Biochemist: The target is a bacterial flagellar operon protein, or possibly one domain of it.

Target sequence: MGTLDNCRECGHLFVKSGSINICKSCFDKEEALFQRVSSFLKKRANRTATTYEVMKETGVSDSLIYQFIRQGRLVLTNFPNISYPCMQCNAQIREGKLCHSCSQEIKHGLEKHNREMIRSNEEPTRPTYRSNERKKE

Starting minibinder, 85 residues: DELEEIFKELYKFLDKNKDRDYFEYYFKRFIRQNGFSSFSQDHIDRFATGLANFFFDDDDDDDPEFFYEQGFQNFLYYLRRFHKQ

A model of the two together, with the target as the first chain:
Amino acid sequence: MGTLDNCRECGHLFVKSGSINICKSCFDKEEALFQRVSSFLKKRANRTATTYEVMKETGVSDSLIYQFIRQGRLVLTNFPNISYPCMQCNAQIREGKLCHSCSQEIKHGLEKHNREMIRSNEEPTRPTYRSNERKKE
Amino acid sequence: DELEEIFKELYKFLDKNKDRDYFEYYFKRFIRQNGFSSFSQDHIDRFATGLANFFFDDDDDDDPEFFYEQGFQNFLYYLRRFHKQ
Repeated sequence: MGTLDNCRECGHLFVKSGSINICKSCFDKEEALFQRVSSFLKKRANRTATTYEVMKETGVSDSLIYQFIRQGRLVLTNFPNISYPCMQCNAQIREGKLCHSCSQEIKHGLEKHNREMIRSNEEPTRPTYRSNERKKE
Repeated sequence: DELEEIFKELYKFLDKNKDRDYFEYYFKRFIRQNGFSSFSQDHIDRFATGLANFFFDDDDDDDPEFFYEQGFQNFLYYLRRFHKQ
């Protein structure tokens, strides 16, 4: 039940299934890197680690660490010194995909669009995309 | 929620059983029994391996507070990535 597609990392042809857009080899490499980050953060001594310290000690790039956080694989509840950039700007955030400012810009645009649709006597569409990450407080 | 209750049963098993191979055997049955039969065998194998790598690390200084919350989120990650669309 998959379709043929090119791996987003290496470009090789593979059978895509589910939401996985990289081949098995690249997926396994990503999993190994996640294991390194996870093993580092499991240790009590590393609860106060910064993103830089994680990068330095694991050899995992900041972009991949940020990917793990955005995917929900790394939860920052117990790691107060880890943050990552908003997807729209470089503001450091600790949850979600967008800082408050960028989130408000998108919400305002959707509200304006919905008001225009209601005035044209059309039922509002469902303009939502949901993150699979844990909801922030 | 229903997924967290399912994960709690898995987590209770992990707390009682520290054998990686037995966990991987148990987990593959657990996934099928809980209605996730649409996953390919390759995806089930990768799911089991990913969770086993997360939970079974031979390091005595591990922080126990790390495992439940991070484990649940990784369980959800694998469900999301491997679920057929």

What is the site like?

Structural biologist: It spans helices and loops. The target offers hydrophobic side chains such as Ile20, Phe27, Phe34, Val75 and Phe79, charged ones at Glu31 and Arg73, and a basic stretch from Lys42 to Arg47. All structures and binding effects here are a model's predictions, not measurements.

Biochemist: Any binding benefit from giving the binder phenylalanine in place of Arg46, lysine in place of Glu69 and leucine in place of Tyr77?

Structural biologist: None; it's a large predicted liability. Originally, Arg46 rests against target Phe27, Glu69 hydrogen-bonds to target Thr77, and Tyr77 lies against target Gln71 and Arg73. The mutant can't be placed reliably, so I can't apportion blame.

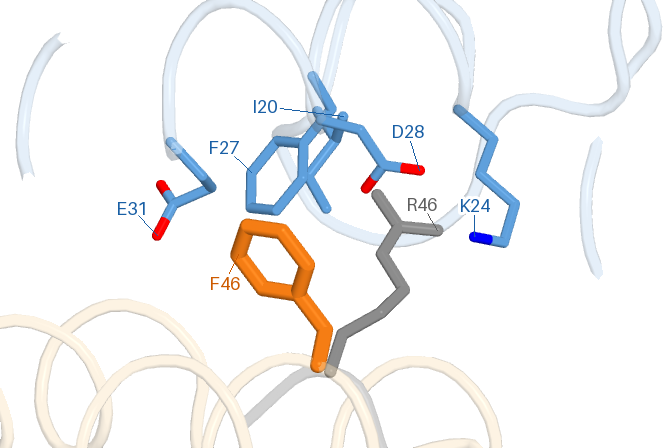
Phenylalanine in place of binder Arg46, overlaid on the earlier pose, with the old side chain gray, the new one orange and target Ile20, Lys24, Phe27, Asp28 and Glu31 blue. The close-ups each come from a single predicted structure, whose polar contacts are dashed; the text counts only contacts that most of the models share.

Biochemist: Tighter or looser with glutamate in place of Asp57?

Structural biologist: Neither, really, in the model. The longer loop side chain loses a hydrogen bond to target Ser39, which appears dispensable. The starting design remains the current lead.

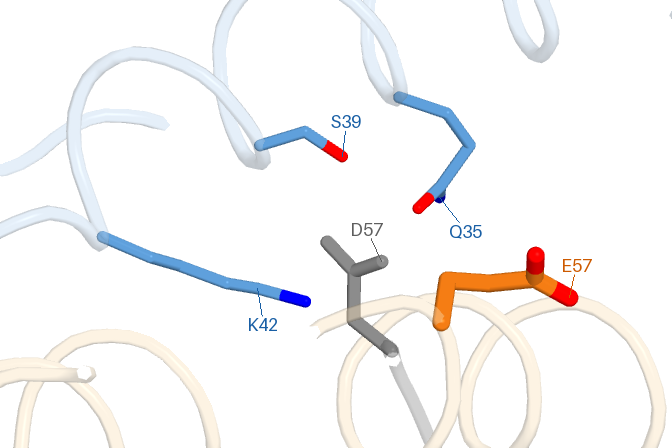
Glutamate in place of binder Asp57, with target Gln35, Ser39 and Lys42.

Biochemist: Does leucine in place of Gln73 cost us anything?

Structural biologist: Yes, much predicted binding is lost. Either side chain touches target Val75 from the binder's fourth helix. Elsewhere, hydrogen bonds to target Arg44 and Thr77 disappear while one to target Arg73 forms, so leucine may shift how the binder sits.

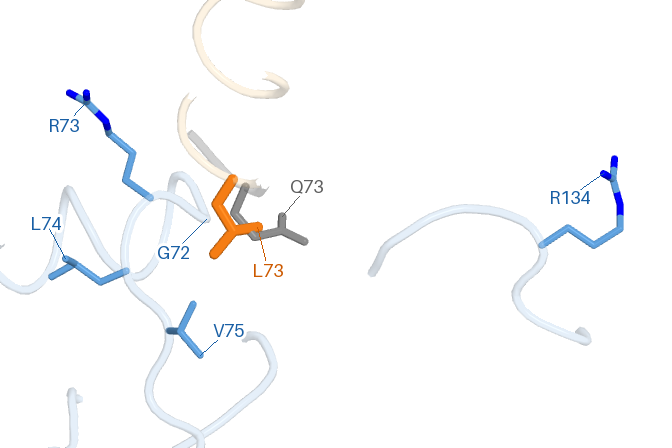
Leucine in place of binder Gln73, with target Gly72, Arg73, Leu74 and Val75.

Biochemist: Does a mutant with lysine in place of Leu3, glycine in place of Gln73 and asparagine in place of Gln85 retain less affinity?

Structural biologist: No, it's predicted to hold more, and becomes the current lead. Position 3 has no lasting target contact either way, and position 85 merely grazes target Met1 instead of Gly18. Gly73 gives up target Val75 and just brushes target Gly72. Less bulk might let the helix settle, but this mutant alone can't show that.

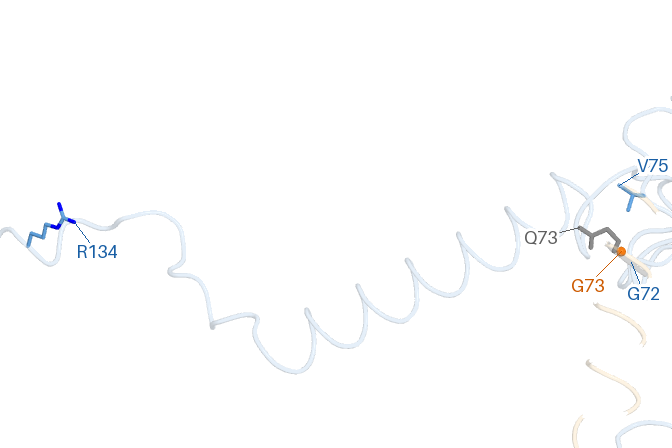
Glycine in place of binder Gln73, with target Gly72, Val75 and Arg134.

Biochemist: Is tyrosine in place of Phe82 likely to make the binder stickier?

Structural biologist: No, likely less sticky. Both rings sit against target Ile20 and Phe27. I suspect the added hydroxyl suits that greasy patch poorly, though distant contacts with target Leu41, Lys43 and Arg44 also go.

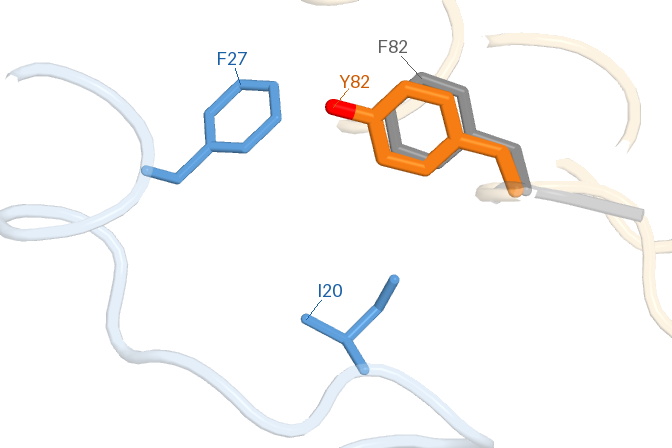
Tyrosine in place of binder Phe82, with target Ile20 and Phe27.

Biochemist: Describe binding with glutamine back in place of Gly73.

Structural biologist: It's predicted to be far weaker than the current lead's, with no dependable bound arrangement. Since Lys3 and Asn85 remain, this isolates glycine as important. It hardly contacts the target, so its value presumably lies in its smallness or backbone freedom.

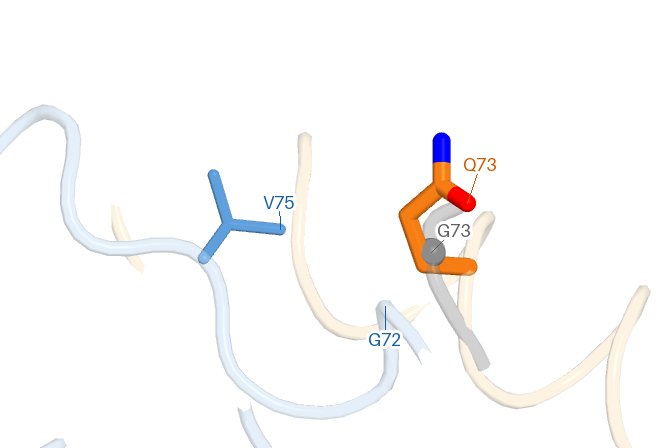
Glutamine in place of binder Gly73, with target Gly72 and Val75.

Biochemist: Any benefit from glutamine in place of Asp61, leucine in place of Glu69 and tryptophan in place of Gln70?

Structural biologist: No predicted benefit, no harm. Trp70 keeps glutamine's hydrogen bond to the target's Val75 backbone and additionally reaches its Ser38, Leu41 and Phe79. Position 61 moves from target Lys43 to Lys42, and position 69 from target Thr77 to Val75. Binder Phe66 loses target Leu41, so gains and losses may cancel. None of these substitutions is kept.

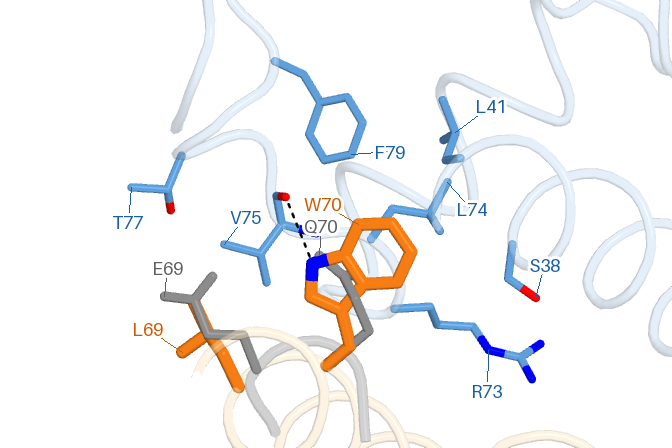
Tryptophan in place of binder Gln70 and leucine in place of Glu69, with target Ser38, Leu41, Val75, Thr77 and Phe79.

Biochemist: Tighter or looser with tryptophan in place of Asp63, threonine in place of Tyr78 and tyrosine in place of Lys84?

Structural biologist: Far looser, by prediction. In the current lead, Asp63 forms a salt bridge with target Arg47, Tyr78 hydrogen-bonds to target Glu31 and Arg73, and Lys84 pairs backbones with target Gly18. The new contacts are uncertain, but tryptophan lacks the charge and threonine probably lacks the reach.

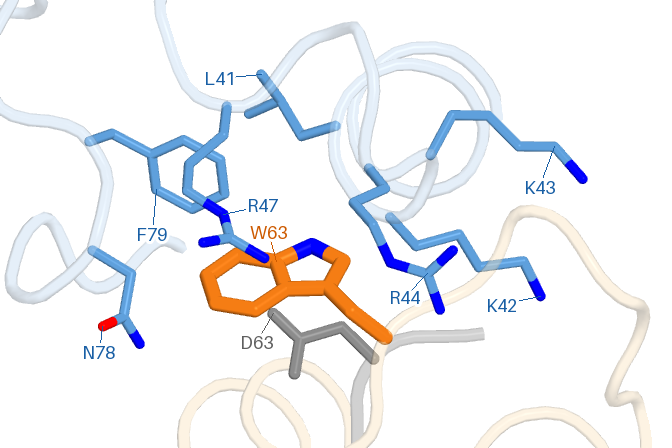
Tryptophan in place of binder Asp63, with target Lys42, Arg44 and Arg47.

Biochemist: Does leucine in place of Phe67 cost anything?

Structural biologist: No cost; modelled binding holds. The ring leans on target Lys42, whereas leucine scarcely reaches it. Binder Phe54 now lies against that lysine, perhaps compensating. The current lead keeps Phe67.

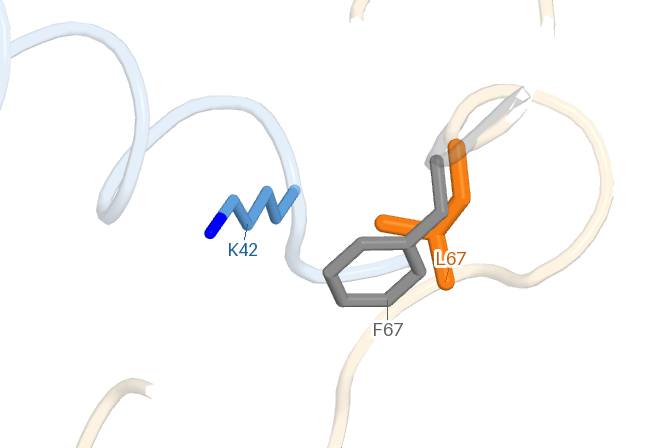
Leucine in place of binder Phe67, with target Lys42.

Biochemist: Is less affinity retained with phenylalanine in place of His43, proline in place of Phe54 and tyrosine in place of Phe66?

Structural biologist: Yes, far less is predicted, and the mutant's placement is unclear. Beforehand, His43 grazes target Ser17, Phe54's backbone hydrogen-bonds to target Lys42, and Phe66 nestles among target Ser38, Leu41, Lys42 and Phe79. Proline could distort the binder's third helix, but its effect isn't isolated.

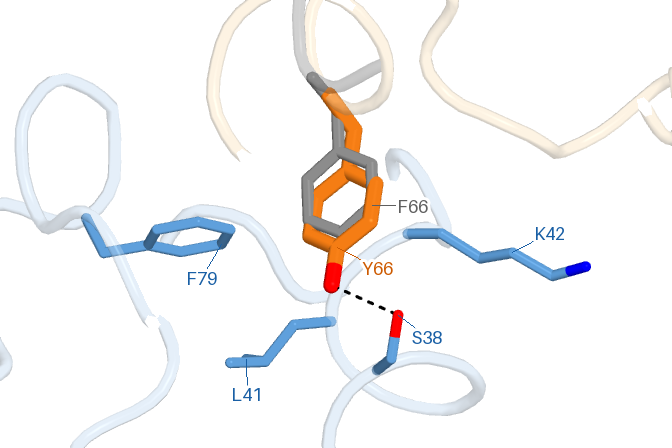
Tyrosine in place of binder Phe66, with target Ser38, Leu41, Lys42 and Phe79.

Biochemist: Is the binder stickier with asparagine in place of Arg46, methionine in place of Gly50 and lysine in place of Phe66?

Structural biologist: No, likely far less sticky. No convincing complex emerges, leaving only inferences. Asparagine may miss arginine's contacts with target Lys24 and Phe27, methionine adds bulk where glycine skims target Glu31 and Gln35, and lysine brings positive charge beside target Lys42.

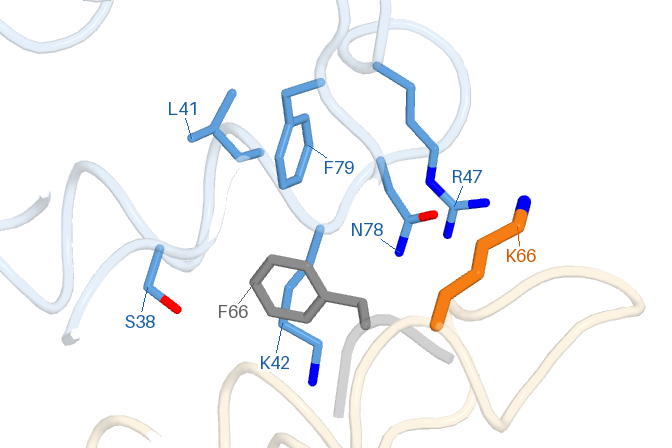
Lysine in place of binder Phe66, with target Leu41, Lys42, Arg47 and Phe79.

Biochemist: Describe the mutant with isoleucine in place of Arg46, phenylalanine in place of Asn74 and phenylalanine in place of Tyr77.

Structural biologist: It's expected to bind far more weakly, and its contacts can't be trusted. It gives up Arg46 again, along with the Asn74 amide that hydrogen-bonds to target Arg73 and the hydroxyl of Tyr77, whose side chain lies against target Gln71 and Arg73. Any of these could matter.

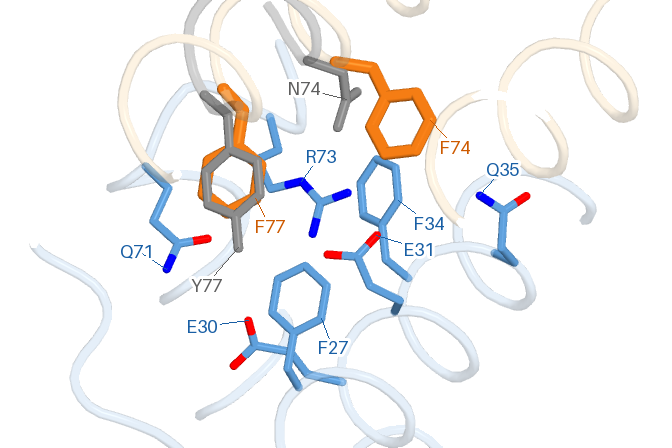
Phenylalanines in place of binder Asn74 and Tyr77, with target Phe34, Gln71 and Arg73.

Biochemist: Any benefit from tyrosine in place of Gly73?

Structural biologist: None; the computed loss is large. Tyrosine reaches target Val75, but binder Gln70 loses target Leu74, and binder Phe54 loses its hydrogen bond to target Lys42. As with glutamine and leucine, a side chain here may disturb the wider fit.

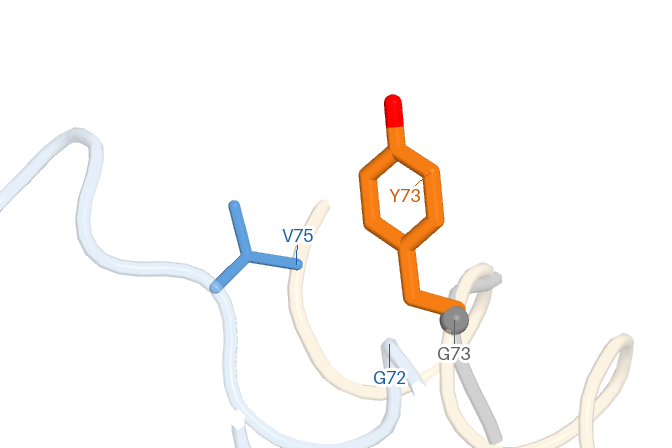
Tyrosine in place of binder Gly73, with target Gly72 and Val75.

Biochemist: Tighter or looser with tyrosine in place of Phe66, leucine in place of Asn74 and lysine in place of Arg81?

Structural biologist: Neither, by prediction, so the current lead stays. Tyr66 still meets target Lys42 and Phe79. Leu74 lies against target Phe34 and Arg73 without asparagine's hydrogen bonds, perhaps offset by a new one from binder Gln70 to that arginine's backbone. Lys81 keeps a backbone bond to target Ser19 but loses target Ile20. Tyrosine is tolerated here, which casts suspicion on its earlier companions, Phe43 and Pro54.

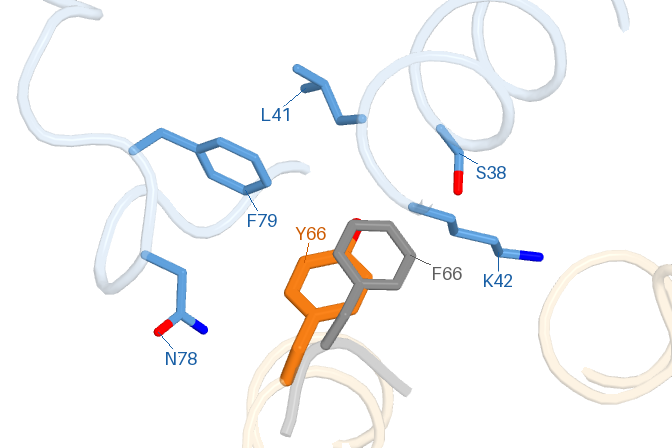
Tyrosine in place of binder Phe66, with target Lys42, Asn78 and Phe79.

Biochemist: Does proline in place of Asp61 cost us anything?

Structural biologist: No, it gains predicted binding and becomes the current lead. Aspartate touches target Lys43, whereas proline rests on target Arg44. Binder Asp59 loses its salt bridge to target Lys43, but binder Asp58 gains a hydrogen bond to target Ser39. Proline restricts the backbone and may hold this acidic loop in a shape suited to the target's basic stretch.

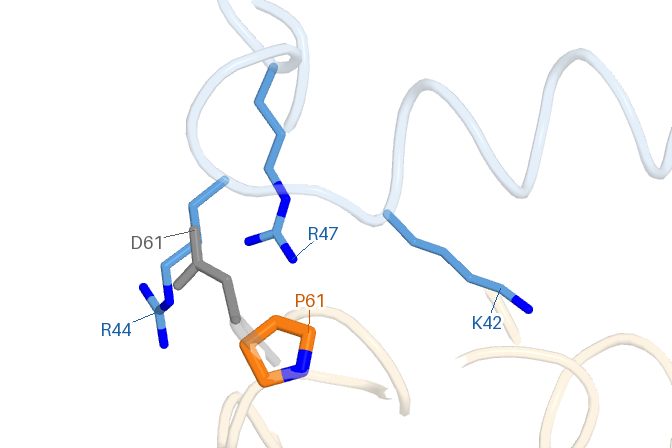
Proline in place of binder Asp61, with the old binder overlaid on the new pose beside target Lys42, Arg44 and Arg47.

Biochemist: Is less affinity retained with serine in place of Gly50, leucine in place of Phe54 and phenylalanine in place of Asp63?

Structural biologist: Yes, far less in the model. Position 50 still only skims the target, and Leu54 keeps the backbone bond to target Lys42 but not the packing. Phe63 touches that lysine, forfeiting aspartate's salt bridges to target Arg44 and Arg47, while binder Asp58 and Pro61 also lose contacts. The missing charge is a plausible cause, though not an isolated one.

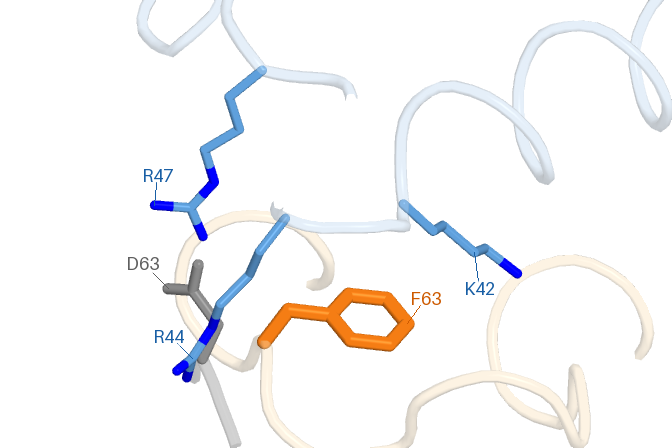
Phenylalanine in place of binder Asp63, with target Lys42, Arg44 and Arg47.

Biochemist: Is methionine in place of Arg46 likely to be stickier?

Structural biologist: No, likely much less sticky. Arginine extends from the third helix to lie against target Lys24 and Phe27, while methionine finds no stable partner. That packing apparently outweighs any repulsion from the lysine, perhaps because arginine's flat, charged end suits an aromatic ring.

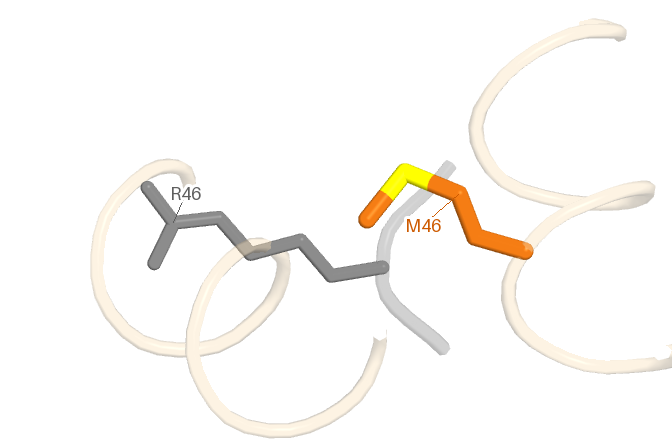
Methionine in place of binder Arg46, with the old binder overlaid on the new pose.

Biochemist: Describe binding with alanine in place of both Pro61 and Asp63, and arginine in place of Tyr77.

Structural biologist: It's predicted to be far weaker, with no settled position on the target. The alanines remove side chains that engage target Arg44 and Arg47, and the new arginine could repel target Arg73, where tyrosine lay. Their shares can't be separated.

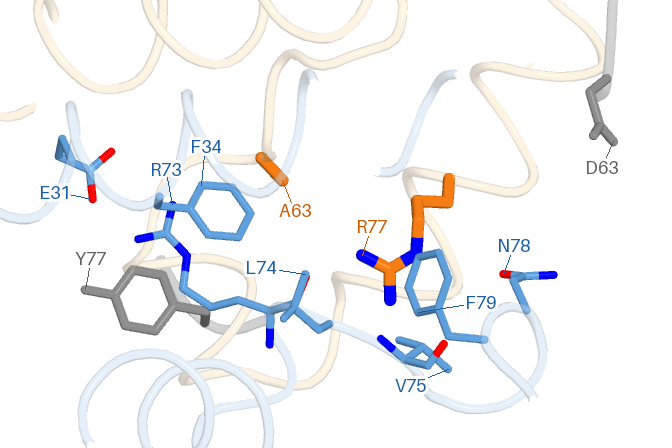
Arginine in place of binder Tyr77 and alanine in place of Asp63, overlaid on the earlier pose with target Glu31, Phe34, Arg73 and Phe79.

Biochemist: Any benefit from valine in place of Phe54, leucine in place of Pro61 and glutamate in place of Asp62?

Structural biologist: None; it's a predicted liability. Glu62 trades a backbone hydrogen bond for a salt bridge with target Arg44, but Leu61 loses touch with that arginine. Val54 keeps only the backbone bond to target Lys42, and binder Asp58 loses target Ser39. The new charge pair seems not to repay those losses.

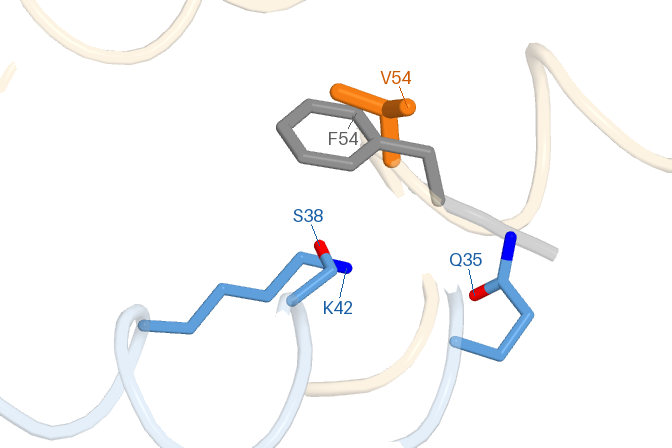
Valine in place of binder Phe54, with target Gln35, Ser38 and Lys42.

Biochemist: Which design comes out best overall?

Structural biologist: The one with lysine in place of Leu3, proline in place of Asp61, glycine in place of Gln73 and asparagine in place of Gln85. It's predicted to bind far better than the start, with a confidently modelled interface.

Final sequence: DEKEEIFKELYKFLDKNKDRDYFEYYFKRFIRQNGFSSFSQDHIDRFATGLANFFFDDDDPDDPEFFYEQGFGNFLYYLRRFHKN

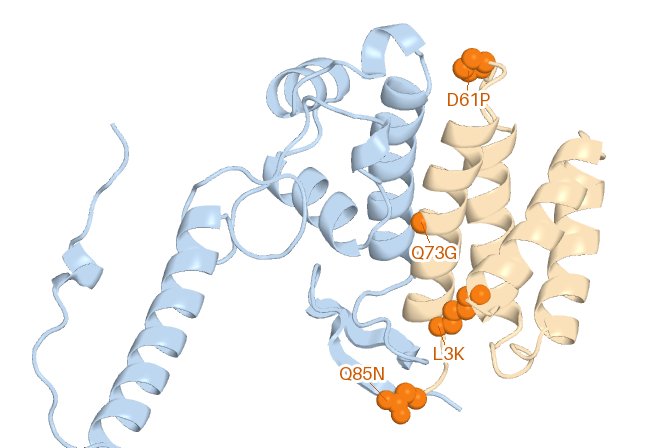
The final complex, with the target pale blue, the binder pale orange and side chains that differ from the start as orange spheres.

Biochemist: So what does this target want from a binder?

Structural biologist: The predictions favor an acidic loop facing the target's basic stretch, with Pro61 against target Arg44, Asp58 paired with target Lys42, and Asp63 bridging target Arg44 and Arg47. They also favor Arg46 against target Phe27, Phe82 on target Ile20 and Phe27, and glycine at binder position 73.

The fourth helix supplies much of the rest: rings at 66 and 77 for packing, Tyr78 for hydrogen bonds to target Glu31 and Arg73, and Gln70 and Asn74 for bonds to the target's backbone. Support for these and the loop acids is less direct, coming from contacts or combined substitutions, and positions 66, 70 and 74 accept alternatives in some combinations.

The predictions argue against bulk at binder position 73, a hydroxyl at 82, replacing Arg46 and, probably, removing the charge at 63. Extra contacts at one spot seem to help little when the fit suffers elsewhere.